Mutating a minibinder against a MazG domain protein

The target is the NTP pyrophosphohydrolase MazG putative catalytic core domain-containing protein from the Terrabacteria group.

Target sequence: MSQVNKETIYKSAIMTYGEIAQIDVAIEEMSELIQALSKYKRGKEHNVEEEIADVCIMMDQLKLIFDNRKVKKIKRRKIARLGSRLQNDNSAKYIGKKVEKHE

Starting minibinder, 78 residues: SEELEDLLDDFAAFNAAKAGFDAAAASGKLKGKFSIEEVSREFERARRQLKREARKLLKEAEESGDEEAIRKLKELLQ

The two are predicted to dock like this:
Amino acid sequence: MSQVNKETIYKSAIMTYGEIAQIDVAIEEMSELIQALSKYKRGKEHNVEEEIADVCIMMDQLKLIFDNRKVKKIKRRKIARLGSRLQNDNSAKYIGKKVEKHE
Amino acid sequence: SEELEDLLDDFAAFNAAKAGFDAAAASGKLKGKFSIEEVSREFERARRQLKREARKLLKEAEESGDEEAIRKLKELLQ
Repeated sequence: MSQVNKETIYKSAIMTYGEIAQIDVAIEEMSELIQALSKYKRGKEHNVEEEIADVCIMMDQLKLIFDNRKVKKIKRRKIARLGSRLQNDNSAKYIGKKVEKHE
Repeated sequence: SEELEDLLDDFAAFNAAKAGFDAAAASGKLKGKFSIEEVSREFERARRQLKREARKLLKEAEESGDEEAIRKLKELLQ
């Protein structure tokens, strides 16, 4: 389903249940994902994929409740910074090896 | 195909959500900051987008002779 079609359904849910109710659901789903991840780390039976899906749905609703454009801009900036960090770290390890050898 | 199954699932989910939205609008239950008129137009645009995708898949199904896909897609496009 396209992002636009998903957002239309999410707006309908927010309009139906209310912003505060959906914020409460988001908090609940994040708590359930925390528990699922803890089970995974302890080698126990878990439903991490289901909880990730639930959290992703609620994060998209939170973006509509607060400021979707601002979240998108911040996320783009952070992804670009991550890309630069990966480039620098992997290239710096190679370049740093050569420099340390000369010193 | 996985593409056809995804489209059919999306169309069903969209229709259910639209039916719920229309019912809530008719009974005066909708609240919050979003415009009913704007969200109604978004549902209409989404319907047109899904039908465009269905027509693309129908053309492919007709070229490959997939009669079951043709039948399902023509029913969706009615």

Every structure and binding outcome here comes from computation rather than experiment.

Problem: The starting design is our incumbent, the best so far, and each step mutates the incumbent. In binder helix 2, A46 rests against target N5, which L50 only grazes. Would you expect A46L with L50A to destabilise the complex?

Solution: Yes, the complex is likely destabilised, and we drop both mutations. The variant has no reliable modelled placement. Perhaps a branched leucine fits poorly beside N5, but this step cannot separate the two changes.

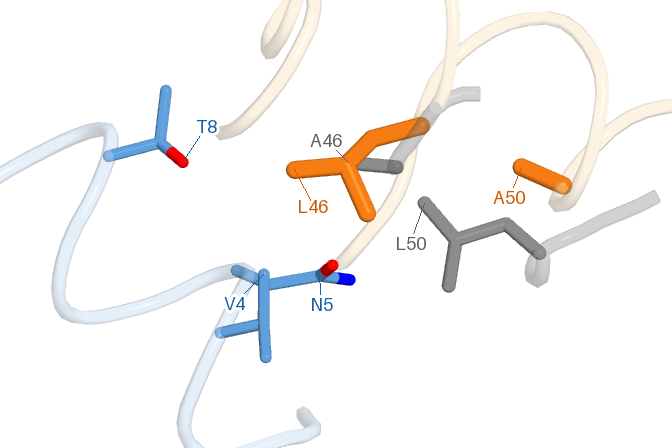
Binder mutations A46L and L50A, with old side chains gray, new ones orange, and target V4, N5 and T8 blue. Dashes in these pictures mark polar contacts in a single prediction; only those that persist from model to model count as bonds in the text.

Problem: In the binder's loop, K29 brushes target M15, while K33 lies against target I65 and hydrogen-bonds to the backbone of L64 and I65. Does K29I with K33A weaken or strengthen the association?

Solution: It is predicted to weaken it, so the incumbent stays. The bound arrangement becomes uncertain. Alanine cannot make lysine's side-chain hydrogen bonds, a plausible cost, though K29I may contribute.

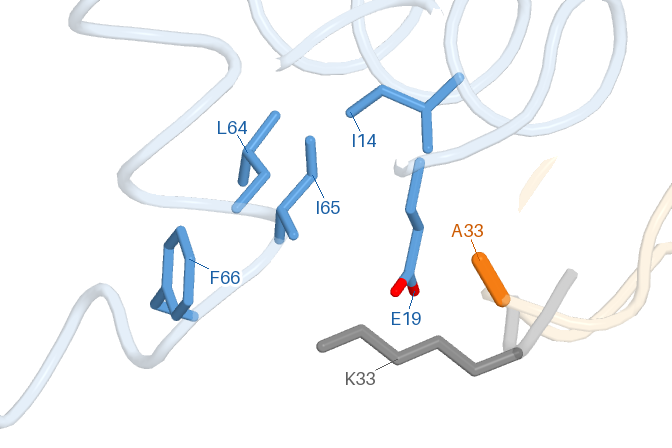
Binder mutation K33A with target I14, E19, L64, I65 and F66.

Problem: Binder loop residue L30 contacts target M15. Its neighbour K31 shares a backbone-to-backbone hydrogen bond with M15 and touches target Y17. How does binding shift, if at all, with L30M and K31S?

Solution: Predicted binding shifts downward, and neither is kept. No dependable structure emerges. Serine retains the backbone atoms for that bond, so altered packing or loop shape may be responsible.

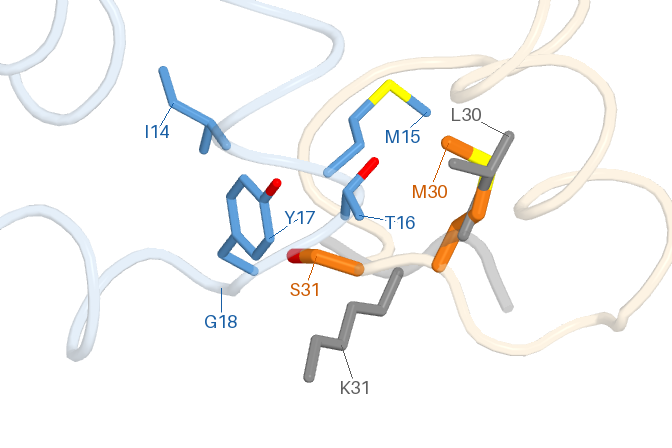
Binder mutations K31S and L30M with target I14, M15, T16, Y17 and G18.

Problem: E42, in binder helix 2, touches and hydrogen-bonds to target T8 and forms a salt bridge with target K11. What would you expect from E42G?

Solution: Expect weaker binding, so the incumbent stands. The variant cannot be placed with confidence. Glycine removes the side chain and tends to loosen helices, which this design apparently cannot afford.

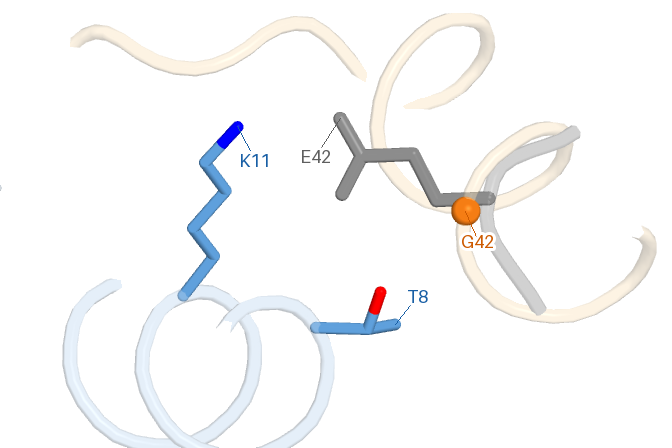
Binder mutation E42G with target T8 and K11.

Problem: Binder L50 only just reaches target N5. How does L50A alone compare with the incumbent?

Solution: It probably matches the incumbent and is not adopted. A50 has no persistent target contact, and binder A46 loses its contact with N5. This points to A46L, alone or in combination, as the trouble in the first step.

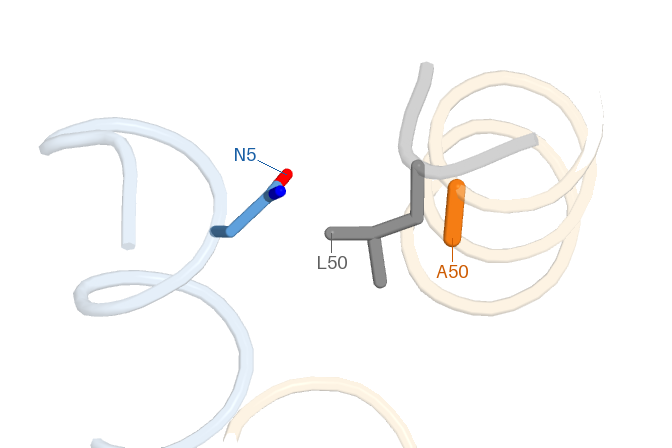
Binder mutation L50A with target N5.

Problem: R52, in binder helix 2, makes no lasting contact with the target. Would you expect the charge reversal R52E to destabilise the complex?

Solution: No, predicted stability stays about the same, and we keep R52. Glutamate does not engage the target either, which probably explains the indifference.

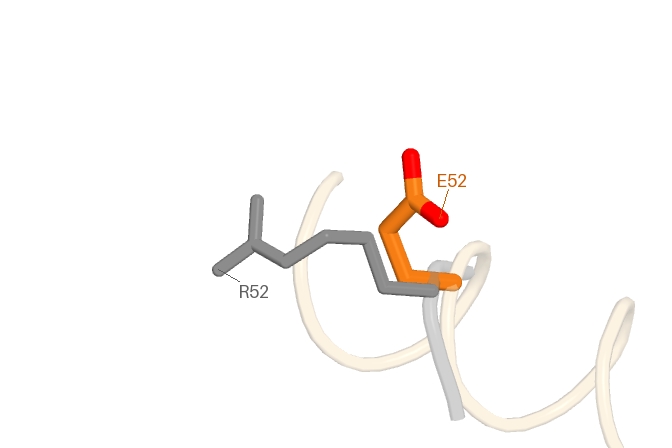
Binder mutation R52E, with no target residue near enough to draw.

Problem: Back in the binder's loop, K29 skims target M15 and L30 sits against it. Does K29R with L30V weaken or strengthen the association?

Solution: It weakens the computed association, and both are discarded. The new contacts are uncertain. Arginine preserves the charge, while the shorter valine may fail to reach M15, but either could be responsible.

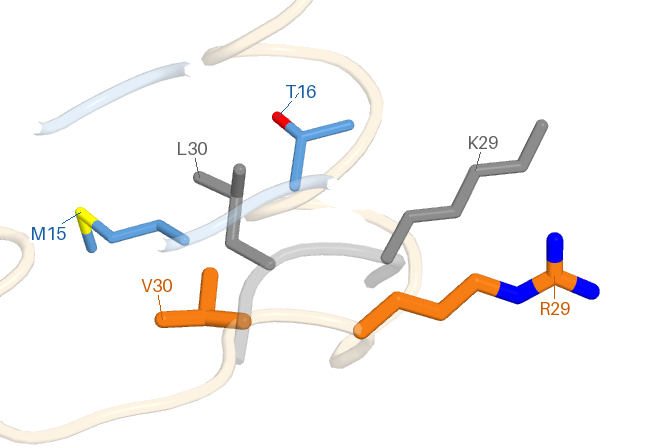
Binder mutations L30V and K29R with target M15 and T16.

Problem: In binder helix 2, I36 grazes target M15 and A46 contacts target N5. Can you tell how binding shifts, if at all, with I36K and A46M?

Solution: Predicted binding shifts upward, and this variant becomes the incumbent. K36 still only grazes M15, whereas M46 reaches target T8 as well as N5. Flexible, unbranched methionine may follow the target helix better than leucine would, although the gain cannot be assigned to it alone.

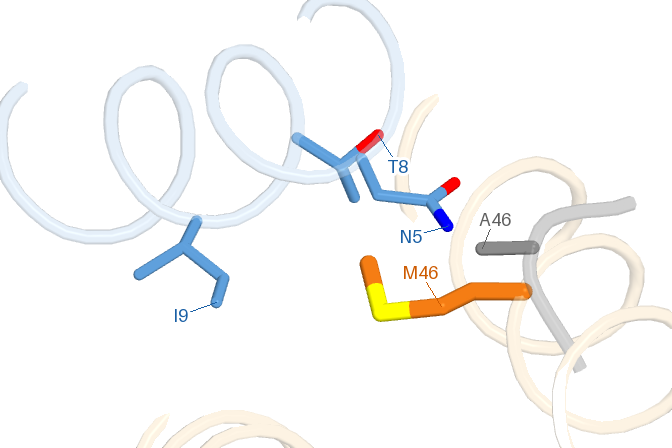
Binder mutation A46M with target N5, T8 and I9.

Problem: Binder L30 leans on target M15, and F43 in binder helix 2 lies over target T8 and S12. What would you expect from L30H with F43W?

Solution: Expect much weaker binding; we keep neither. No convincing bound arrangement is found. Polar histidine may suit the greasy M15 poorly, and tryptophan may be too bulky for phenylalanine's place.

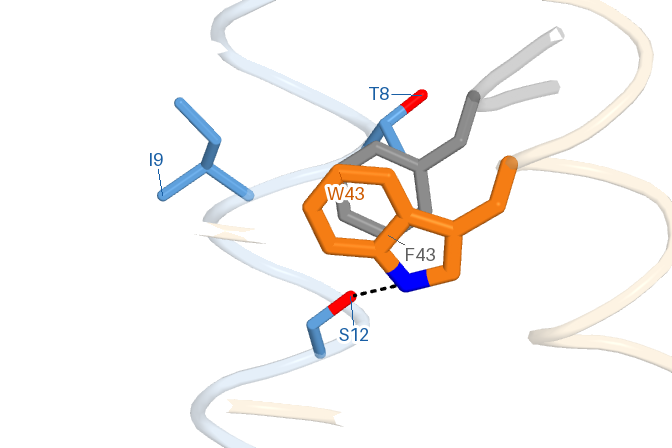
Binder mutation F43W with target T8, I9 and S12.

Problem: In the incumbent carrying K36 and M46, binder E42 still touches and hydrogen-bonds to target T8 and pairs with target K11. How does E42G compare with this incumbent?

Solution: It is predicted to outperform it and is carried forward. G42 scarcely meets T8, but binder E38 now forms a salt bridge with K11. Binder A24 also gains contact with target T16, and binder V39 with target S12. Why does the earlier verdict reverse? Possibly the intervening mutations hold the binder well enough for it to settle differently once the glutamate is gone.

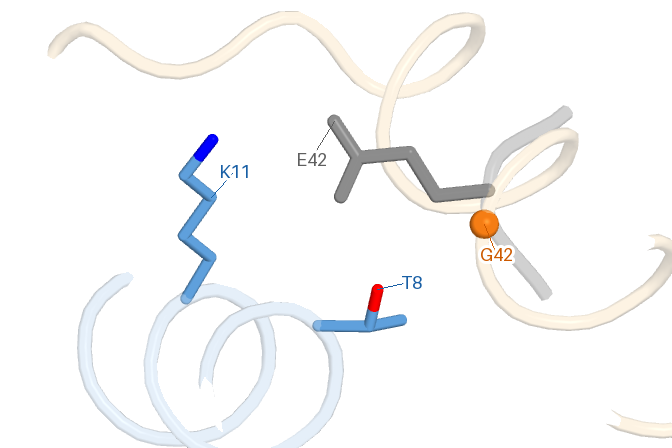
Binder mutation E42G beside target T8 and K11.

Problem: Binder K31 touches target Y17 and bonds through its backbone to target M15. Would you expect K31H to destabilise the complex?

Solution: No, modelled stability is about unchanged, and K31 stays. Histidine keeps the backbone bond and contacts target M15, Y17 and G18. The extra packing brings no evident benefit, perhaps because the backbone bond matters more.

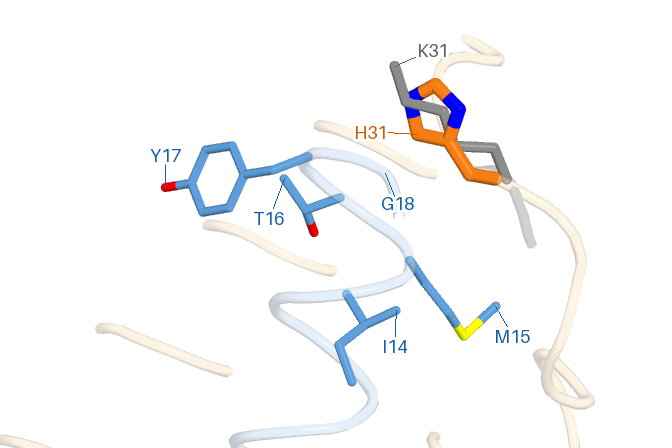
Binder mutation K31H with target I14, M15, T16, Y17 and G18.

Problem: Q49, in helix 2 of the incumbent, hydrogen-bonds to target N5. Does Q49E weaken or strengthen the association?

Solution: It is predicted to do neither, so we retain Q49. E49 keeps the bond, and binder R45 gains one to target T8. Glutamine and glutamate can both accept a hydrogen bond from asparagine, which may make them interchangeable here.

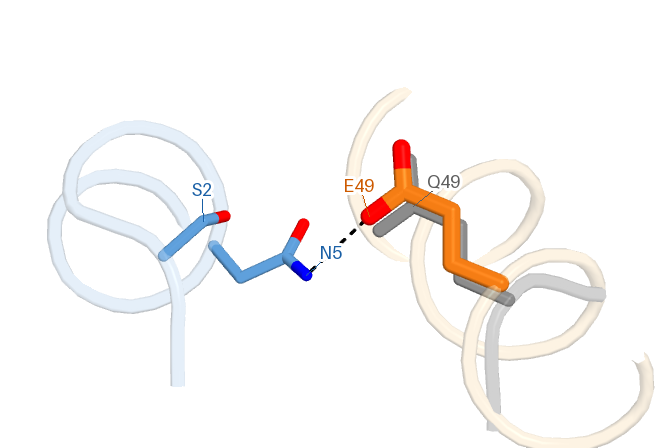
Binder mutation Q49E with target S2 and N5.

Problem: In the binder's loop, K29 lightly touches target M15 and T16, and S35 brushes M15. How does binding shift, if at all, with K29R and S35Y?

Solution: Computed binding shifts downward, and the incumbent holds. Both new residues make the same glancing contacts as the old, so the contacts do not explain the loss.

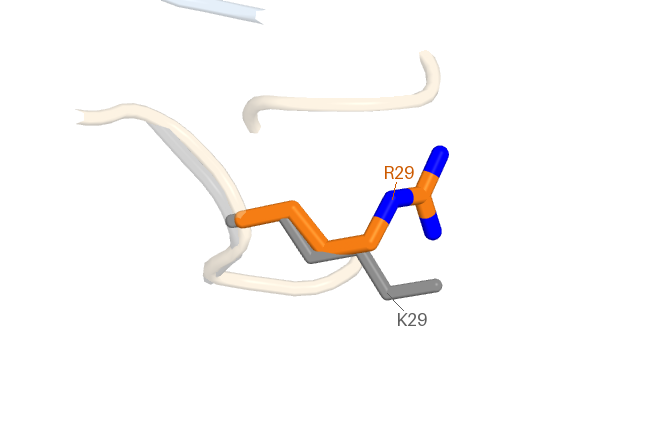
Binder mutation K29R, with no target residue close enough to show.

Problem: Neither A16 in binder helix 1 nor G32 in the loop touches the target consistently. What would you expect from A16N with G32K?

Solution: Expect stronger binding; both join the incumbent. Neither new residue engages the target steadily, but binder K31 gains packing against target M15, and binder K33 against target I14 and E19. Meanwhile binder A24 loses target T16, and binder V39 loses M15. Replacing a flexible glycine may reshape the loop, though A16N could also play a part.

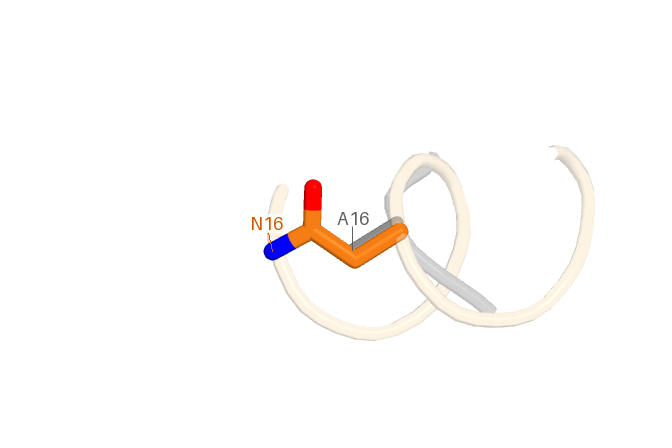
Binder mutation A16N, with no target residue within drawing range.

Problem: D10 in binder helix 1 contacts target M1, and V39 in helix 2 nestles against target K11 and S12. How does D10R with V39D compare with the incumbent?

Solution: It is predicted to fall far short and is set aside. Its position on the target is unresolved. Although K11 is positive, burying aspartate where valine packs probably costs too much lost hydration. The charge reversal beside M1 may hurt too.

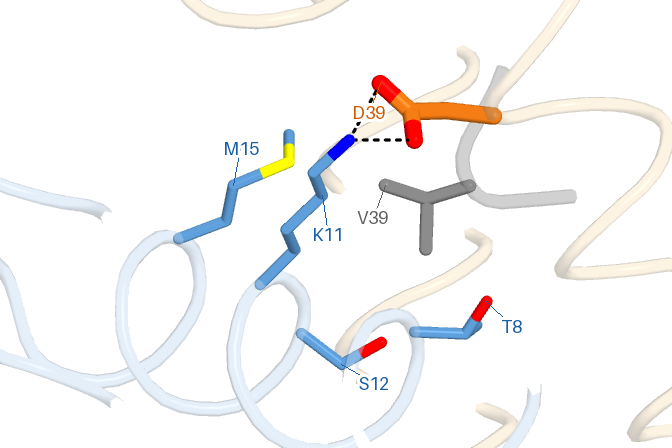
Binder mutation V39D with target T8, K11, S12 and M15.

Problem: R45, in binder helix 2, skims target V4, N5 and T8. Would you expect R45K to destabilise the complex?

Solution: No, predicted stability is roughly the same, and R45 remains. Lysine has no sustained target contact, suggesting that those light touches contribute little.

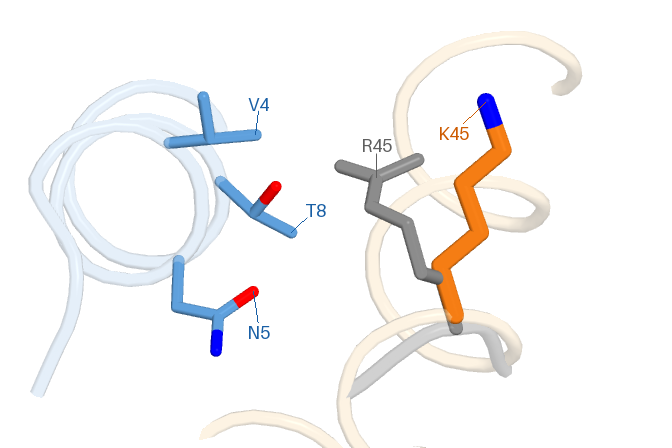
Binder mutation R45K with target V4, N5 and T8.

The best design overall carries A16N, G32K, I36K, E42G and A46M. It is predicted to bind far better than the start, with a confidently modelled interface.

Final sequence: SEELEDLLDDFAAFNNAKAGFDAAAASGKLKKKFSKEEVSRGFERMRRQLKREARKLLKEAEESGDEEAIRKLKELLQ

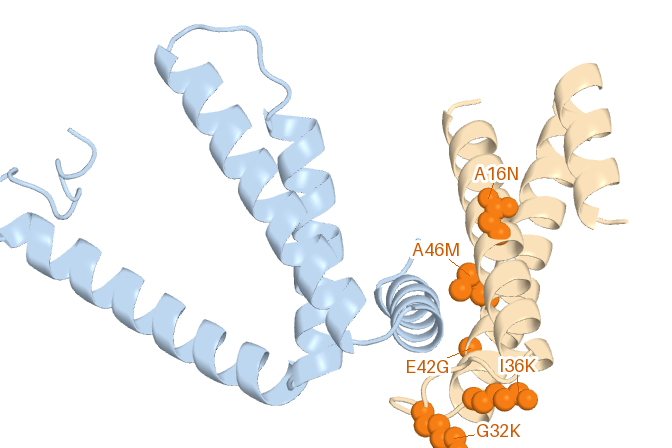
The whole final complex, with the target pale blue, the binder pale orange, and side chains that differ from the start as orange spheres.

What, then, does this target want? The predictions favor hydrophobic cover around target M15, supplied by binder F21, L30 and F34, with F34 also reaching target K11, I14 and L64. Along the target helix from N5 to S12, the favored design places small A17, compact V39, aromatic F43 and flexible M46, while its D10 rests on target M1. Binder A17, F21 and F34 are never mutated, so their roles rest on modelled contacts alone.

Polar contacts complete the interface. Binder position 31, as lysine or histidine, bonds to the backbone of target M15. Binder K33 pairs with target E19 and bonds to the backbone of I65, acidic E38 pairs with target K11, and glutamine or glutamate at binder position 49 bonds to target N5. Glycine at binder position 42 is favored only once K36 and M46 are present.

The predictions disfavor variants that replace binder L30 or K29, or that carry K31S, K33A, S35Y, F43W, A46L, D10R or V39D. Each of those warnings comes from paired mutations, so the safest course is to preserve the nonpolar packing and the loop's hydrogen bonds together.